Designing a minibinder against spermidine N(1)-acetyltransferase

Our target was spermidine N(1)-acetyltransferase from Bacillota: MKELMIGDKKVIIRPITADDAAAMIDYMNVIGGESDFLTFGPGELNITLEVERNIIKGFLEKNNALFIVAVADGKIIGALSFSGGGRKRLAHTGEFGVSVLKEYWGKGIGQELIKYLIDWAKETKIIRKINLRTRSDNERAVRLYKKLGFEEEGLIRRDFMIDGKFYDSLMMGMLID

We started from this 64-residue minibinder: MSFFSDFSYLFYFFLLIELMQEHPEEAEEFLKAQGLDLEEDPGELAANAQEYLREFEEFLKEKR

This is the structural model for those sequences.
Amino acid sequence: MKELMIGDKKVIIRPITADDAAAMIDYMNVIGGESDFLTFGPGELNITLEVERNIIKGFLEKNNALFIVAVADGKIIGALSFSGGGRKRLAHTGEFGVSVLKEYWGKGIGQELIKYLIDWAKETKIIRKINLRTRSDNERAVRLYKKLGFEEEGLIRRDFMIDGKFYDSLMMGMLID
Amino acid sequence: MSFFSDFSYLFYFFLLIELMQEHPEEAEEFLKAQGLDLEEDPGELAANAQEYLREFEEFLKEKR
């Protein structure tokens, strides 16, 4: 568990619990409205409260997975998930995703979520590699990841197409020793 | 901070479910071979979604 002060507001970074399922669904619905994430929409997948609880439990049962939330005013305002491989030869490596509600951008919450992941990875004695994928034209995010110790490992050309325009993704990674 | 250029395993789970819905007979065969059920094992599928997505995509290629 980690506490932050953003102005006068307390932000808690902690592992998700099964009791967070409703708040996590609310968070996903808001984040989806801020991006193209809902191209296959919640109604299309029909994620119920009970299914979300079981998804959370599945993450919490893995010793090489992390699912953390940033909480302010009793609501989820940011999230990070990481899952190491389920197979023995891949158990040491995984990819993370991170998001923060637009209202809370520029306040260091994303950076603190990633720092939590890095510290957790070192403590596991299992995780030796953290991976991410980001748009190559997101120069601010790339600078942040480099500042945190991530290095470029490759470019995936035409990874996305949005409104007829192609975008490339940059693969980045961090070794944990 | 780019939210949606960085894939979470929850997003991989949604991609996996969408692909399985597009190929229901192959999905049933694939899951049965893994000893899994979509309704009974959403935690396992979500927590390992990137791996299952890759494996199911390869399974579909072999069926062509």
């Amino acid at each position: 568990m980690k506490e932050l002060m953003i102005g006068d507001k307390k932000v808690i970074i902690r592992p998700i619990t099964a009791d967070d399922a409703a708040a996590m669904i609310d968070y996903m619905n808001v984040i989806g409205g801020e991006s193209d994430f809902l191209t296959f929409g919640p109604g299309e997948l029909n994620i119920t409260l009970e299914v979300e609880r079981n998804i959370i439990k599945g993450f919490l049962e893995k010793n090489n997975a992390l699912f953390i939330v940033a909480v302010a005013d009793g609501k989820i305002i940011g999230a990070l998930s990481f899952s190491g491989g389920g197979r023995k030869r891949l158990a040491h490596t995984g990819e993370f995703g991170v998001s923060v509600l637009k209202e809370y951008w520029g306040k260091g919450i994303g950076q603190e979520l990633i720092k939590y992941l890095i510290d957790w990875a070192k403590e596991t004695k299992i995780i030796r590699k953290i991976n991410l994928r980001t748009r190559s034209d997101n120069e601010r995010a790339v600078r942040l990841y480099k500042k945190l110790g991530f290095e470029e490992e490759g470019l995936i050309r035409r990874d996305f197409m949005i409104d007829g325009k192609f975008y490339d993704s940059l693969m980045m990674g961090m070794l944990i020793d | 901070m780019s939210f949606f250029s960085d894939f979470s395993y929850l997003f991989y789970f949604f991609l996996l479910i969408e692909l399985m819905q597009e190929h229901p007979e192959e999905a049933e065969e694939f899951l049965k071979a893994q000893g899994l059920d979509l309704e009974e094992d959403p935690g396992e599928l979500a927590a390992n979604a990137q791996e299952y997505l890759r494996e199911f995509e390869e399974f579909l290629k072999e069926k062509r």

The site offered hydrophobic side chains, including the target's Met28, Ile55 and Phe59, alongside strands carrying Ser81, Glu95 and Gly97, and positive charges at Lys62 and Arg87. The binder met it with an opening loop and its first and third helices. All structures and binding outcomes here came from computation, not measurement. Each mutant was made from the template, meaning the best design so far.

1. Our model suggested that S2D/S5Y left recognition of the target about the same. In the binder's opening loop, Ser5 had grazed the target's Arg133, whereas the larger Tyr5 rested against target Val98. Position 2 made only glancing contacts before and after. We kept the starting template.

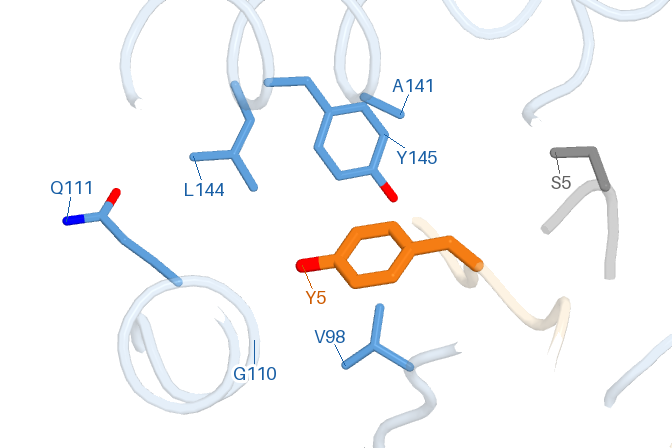
S5Y is shown near target Val98, Leu144 and Tyr145, with the old binder laid onto the new pose, the old side chain gray, the new one orange and target residues blue. Here and below, any dashes link polar atoms that lie close in one sampled model; some don't hold up in repeat predictions, and the text doesn't count them.

2. With F3V/F7I in place, the binder was predicted to bind about as well, so the template stayed. Loop residue Phe7 had formed a backbone hydrogen bond with target Gly97 and leaned on Arg133 and Phe160; Ile7 merely brushed Gly97. Binder position 3 remained loosely engaged, while Tyr9 gained packing against target Met24, perhaps compensating.

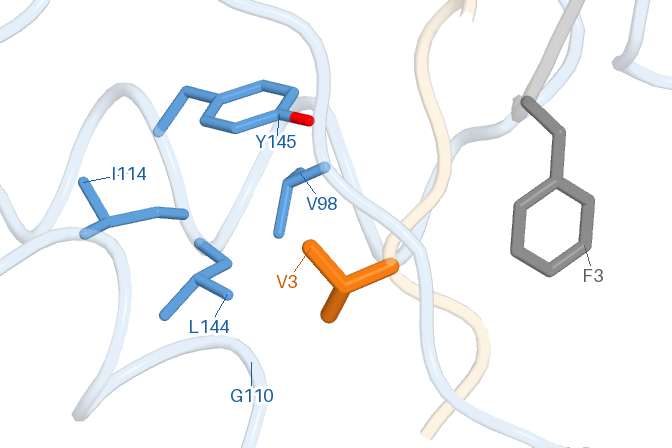
F3V is shown near target Val98, Leu144 and Tyr145, with the old binder overlaid on the new pose.

3. Now, when it came to F3Y, predicted binding stayed about where it was. Phe3 had skimmed the target's Val98, Val100 and Trp105, and Tyr3 settled against Arg140 instead. The new partner brought no clear advantage.

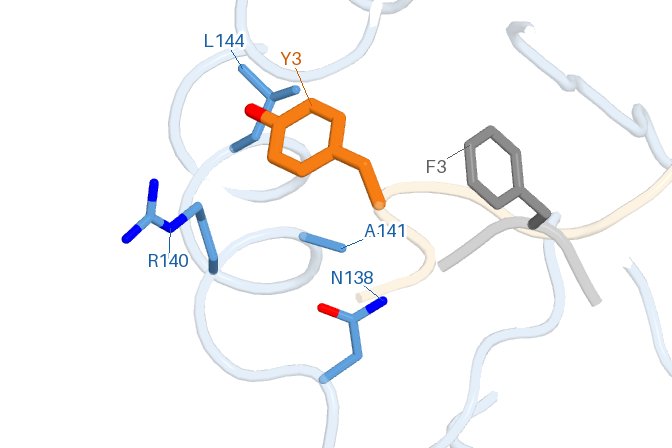
F3Y is shown near target Asn138 and Arg140, with the old binder overlaid on the new pose.

4. The model suggested that E51L hardly affected recognition. In the third helix, Glu51 had touched target Gly85 and hydrogen-bonded to the Gly86 backbone. Leucine's side chain could not make that bond and packed against Gly86 and Arg87. Meanwhile, binder Phe7 traded target Arg133 and Phe160 for Ile31.

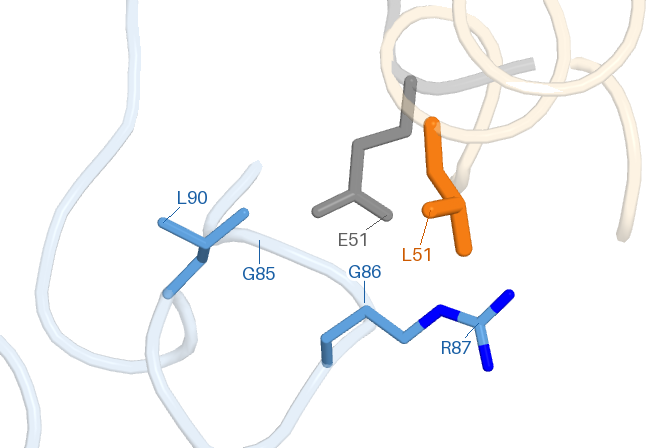
E51L is shown beside target Gly85, Gly86 and Arg87.

5. Carrying F7Y, the binder was expected to bind much as before. Tyr7 kept contact with target Arg133 and hydrogen-bonded to Asp159 and Ser169, but gave up the Gly97 bond and Phe160 packing. That may have been an even trade, and the starting design remained our template.

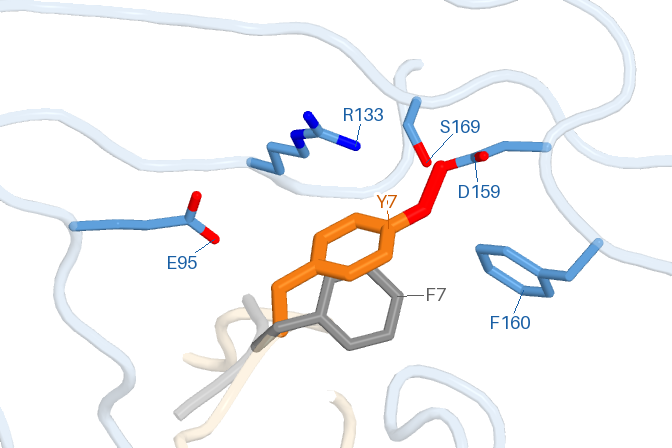
F7Y is shown among target Arg133, Asp159, Phe160 and Ser169.

6. As for E55D, predicted binding got better, and this mutant became the template. Both acids formed a salt bridge from the third helix to target Arg87, but aspartate is one carbon shorter. That may have adjusted how the binder sat, since its Tyr9 gained packing against the target's Met24, Met28 and Glu52.

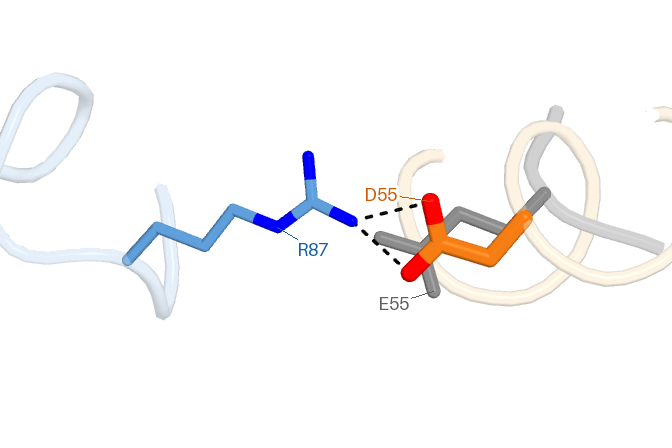
E55D is shown with target Arg87.

7. Our model suggested that Y9P/A47V enhanced recognition, and both swaps were carried forward. In the first helix, Tyr9 had packed widely and hydrogen-bonded to target Glu52 and Ser81; compact Pro9 lay against Phe59, Ser81, Phe82 and Ser83. In the third helix, Val47 kept alanine's contacts with target Phe59 and Ser83, lost its backbone bond to Lys62, and packed against Gly58 and Lys62. The pose shifted, bringing binder Ser8, Leu10 and Phe11 against target Gly97, Phe67 and Phe37, respectively. Neither swap could be credited alone.

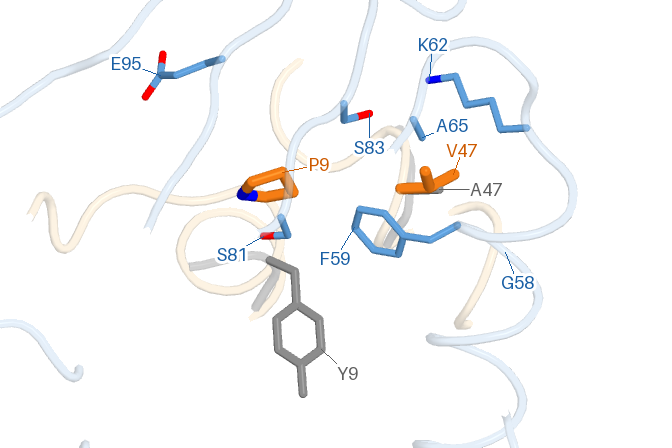
Y9P/A47V is shown with target Gly58, Phe59, Lys62, Ser81 and Ser83.

8. With N48D in place, the binder was predicted to bind worse, so we kept Asn48. Its hydrogen bond from the third helix to target Lys62 had become a salt bridge in the mutant, which did not explain the loss. Possibly, stripping water from the new charge cost more than the pairing returned.

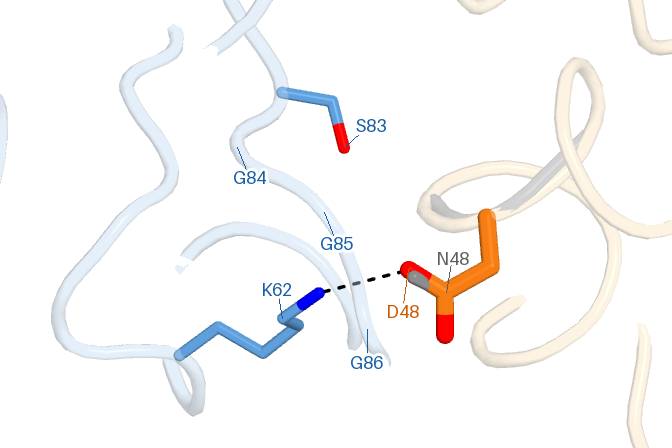
N48D is shown near target Lys62, Ser83 and Gly84.

9. When it came to S8G, modelled binding improved, giving us a new template. Ser8, just before the first helix, had pressed on target Gly97, while Gly8 only skimmed that strand. Binder Leu10 gained packing against target Phe59 and Ser81, so glycine's small size or flexibility may have let the helix settle.

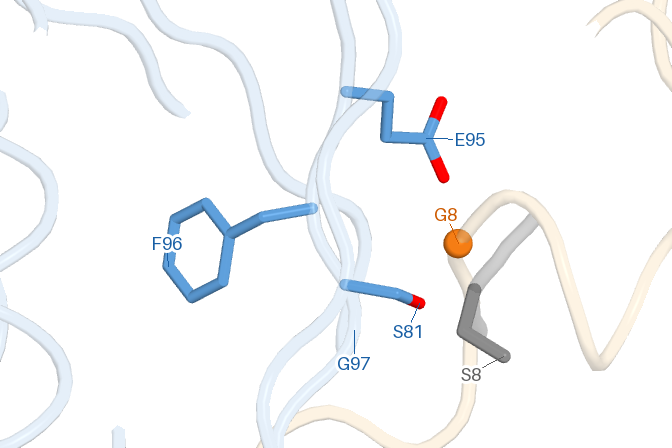
S8G is shown beside target Glu95, Phe96 and Gly97.

10. The model suggested that F3Y made little difference to recognition on this template. Here Phe3 had packed against target Trp105 and Arg140, with a backbone hydrogen bond to Asn138. Tyr3 made only light contacts, and binder Met1 left target Arg135. These contacts appeared dispensable, but the template stood.

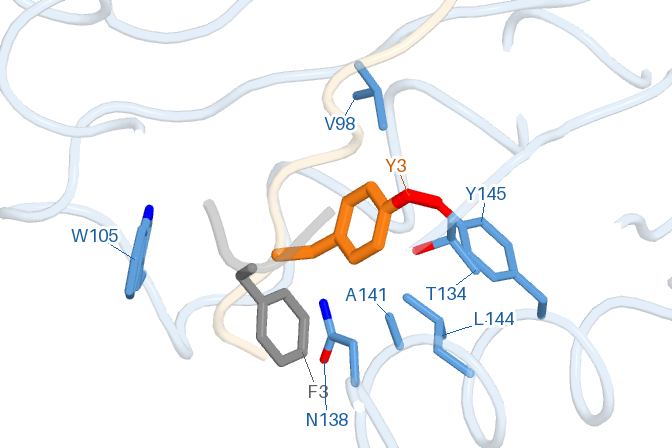
F3Y is shown near target Val98, Trp105 and Asn138.

11. With F7G/P42I, the binder was expected to bind better, and both swaps entered the template. In the third helix, Ile42 kept proline's contacts with target Val51 and Asn54 and added hydrophobic Ile55. Gly7 lost phenylalanine's packing and its backbone bond to target Gly97, while neighbouring Gly8 gained a backbone bond to target Glu95. Binder Met1 and Phe4 also shed contacts. Better helix packing, a freer loop or both could have been responsible.

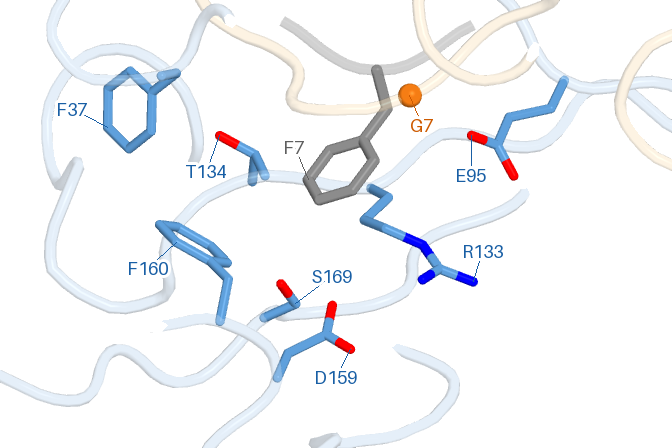
F7G is shown near target Glu95, Arg133, Thr134 and Phe160.

12. Now, with F3Y on this background, predicted binding held about level. Phe3 had rested on target Phe37, whereas Tyr3 lay against Gly110 and Leu144. Binder Phe4 also picked up target Ile31. The loop seemed to have several comparable arrangements, and we retained Phe3.

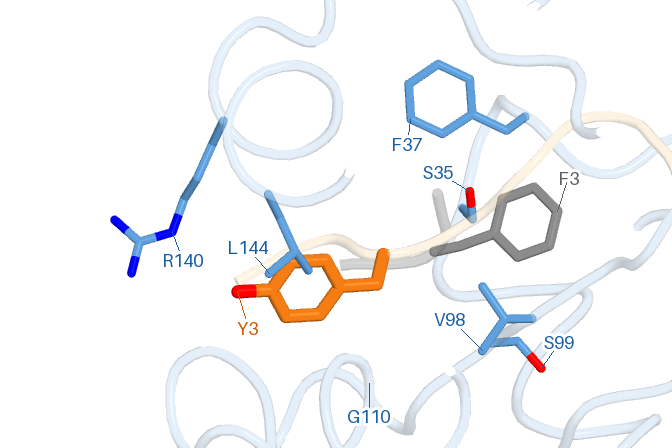
F3Y is shown with target Phe37, Gly110 and Leu144.

13. Our model suggested that F11W left recognition essentially unchanged. In the first helix, Phe11 had just grazed target Thr39, and the larger tryptophan reached Arg133. Binder Ile17 and Gln21 gained contacts around target Phe40, but binder Phe14 lost target Ile47. The swap was not kept.

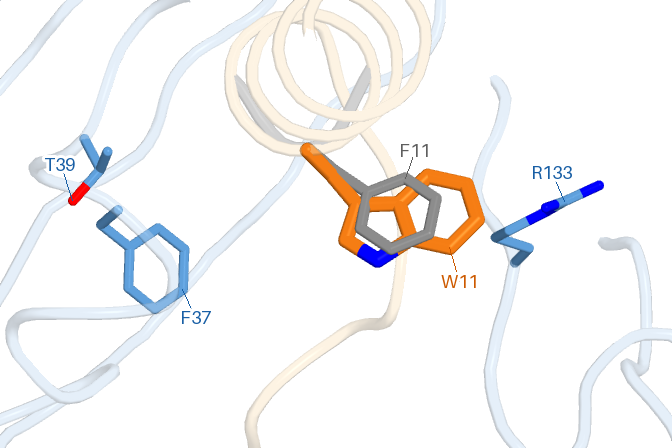
F11W is shown near target Phe37, Thr39 and Arg133.

14. With Q21K in place, the binder was predicted to bind about the same. Gln21, in the first helix, had no consistent partner, while Lys21 hydrogen-bonded to the backbone of target Glu44. Restraining a flexible lysine may have offset that bond. The template stayed.

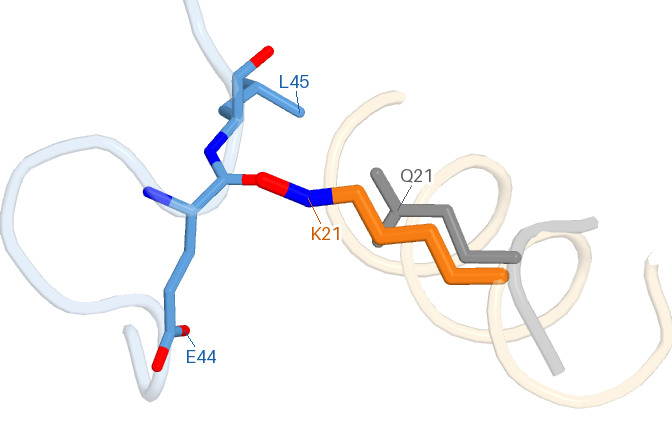
Q21K is shown beside target Glu44 and Leu45.

15. As for S5Q, computed binding scarcely moved. Loop residue Ser5 had hydrogen-bonded to the backbone of target Val98; the longer glutamine only brushed Arg133, Arg135 and Ile162. Binder Phe4 gained packing against target Phe37, perhaps balancing the loss. We kept serine.

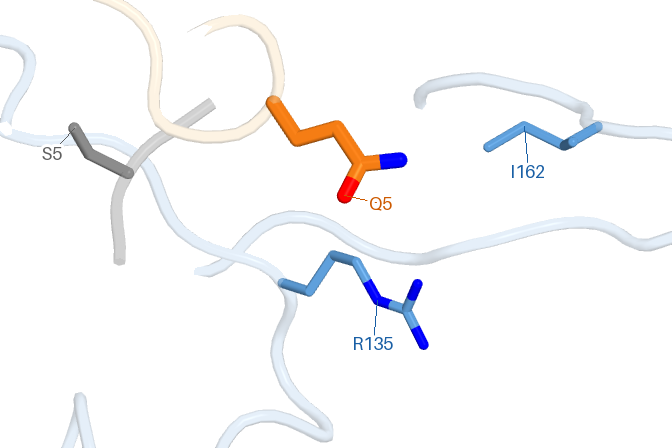
S5Q is shown near target Arg135 and Ile162, with the old binder overlaid on the new pose.

16. The model suggested that F3Y/F11W had no clear effect on recognition. Binder position 3 moved from target Phe37 to Ser99 and Trp105, while position 11 lost its light touch on target Thr39 and found no lasting partner. Neither swap was adopted.

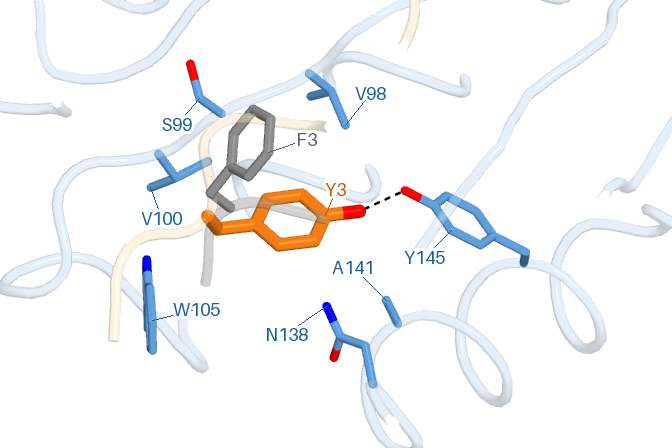
F3Y is shown near target Val98, Ser99 and Trp105.

The best design overall carried F7G/S8G/Y9P/P42I/A47V/E55D. It had a confidently modelled interface and was predicted to bind far better than the start.

Its sequence was: MSFFSDGGPLFYFFLLIELMQEHPEEAEEFLKAQGLDLEEDIGELAVNAQEYLRDFEEFLKEKR

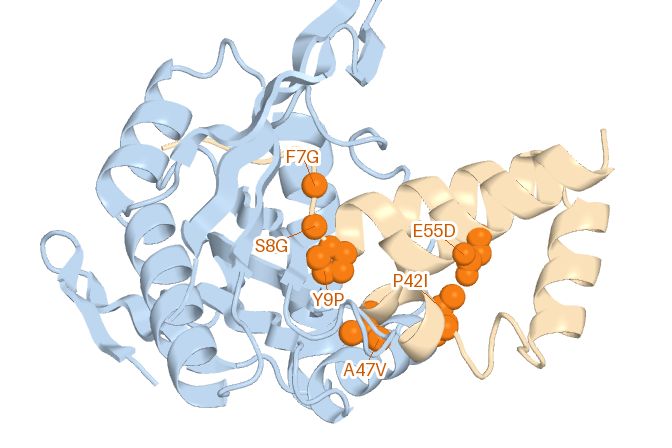
The whole final complex is shown with the target pale blue, the binder pale orange and side chains that differ from the start as orange spheres.

So what did this target want? The predictions favored a hydrophobic centre: binder Pro9, Leu10 and Val47 around target Phe59; binder Phe13, Ile42 and Ala46 on target Ile55; and binder Phe14 against target Met28, Phe40, Leu45 and Ile47. They also favored compact residues leading into the first helix, with glycines at 7 and 8 before the proline, although only Gly8 was tested alone.

Around that centre, the favored design used specific polar partners: binder Tyr12 with target Glu95, neutral Asn48 with target Lys62, and short, acidic Asp55 with target Arg87. Binder Asp6 also hydrogen-bonded to the target backbone at Arg133 and Arg135. The swap to avoid was aspartate at 48, despite its salt bridge. Tyrosine at 3, tryptophan at 11 and lysine at 21 were tolerated, but their new contacts brought no predicted gain.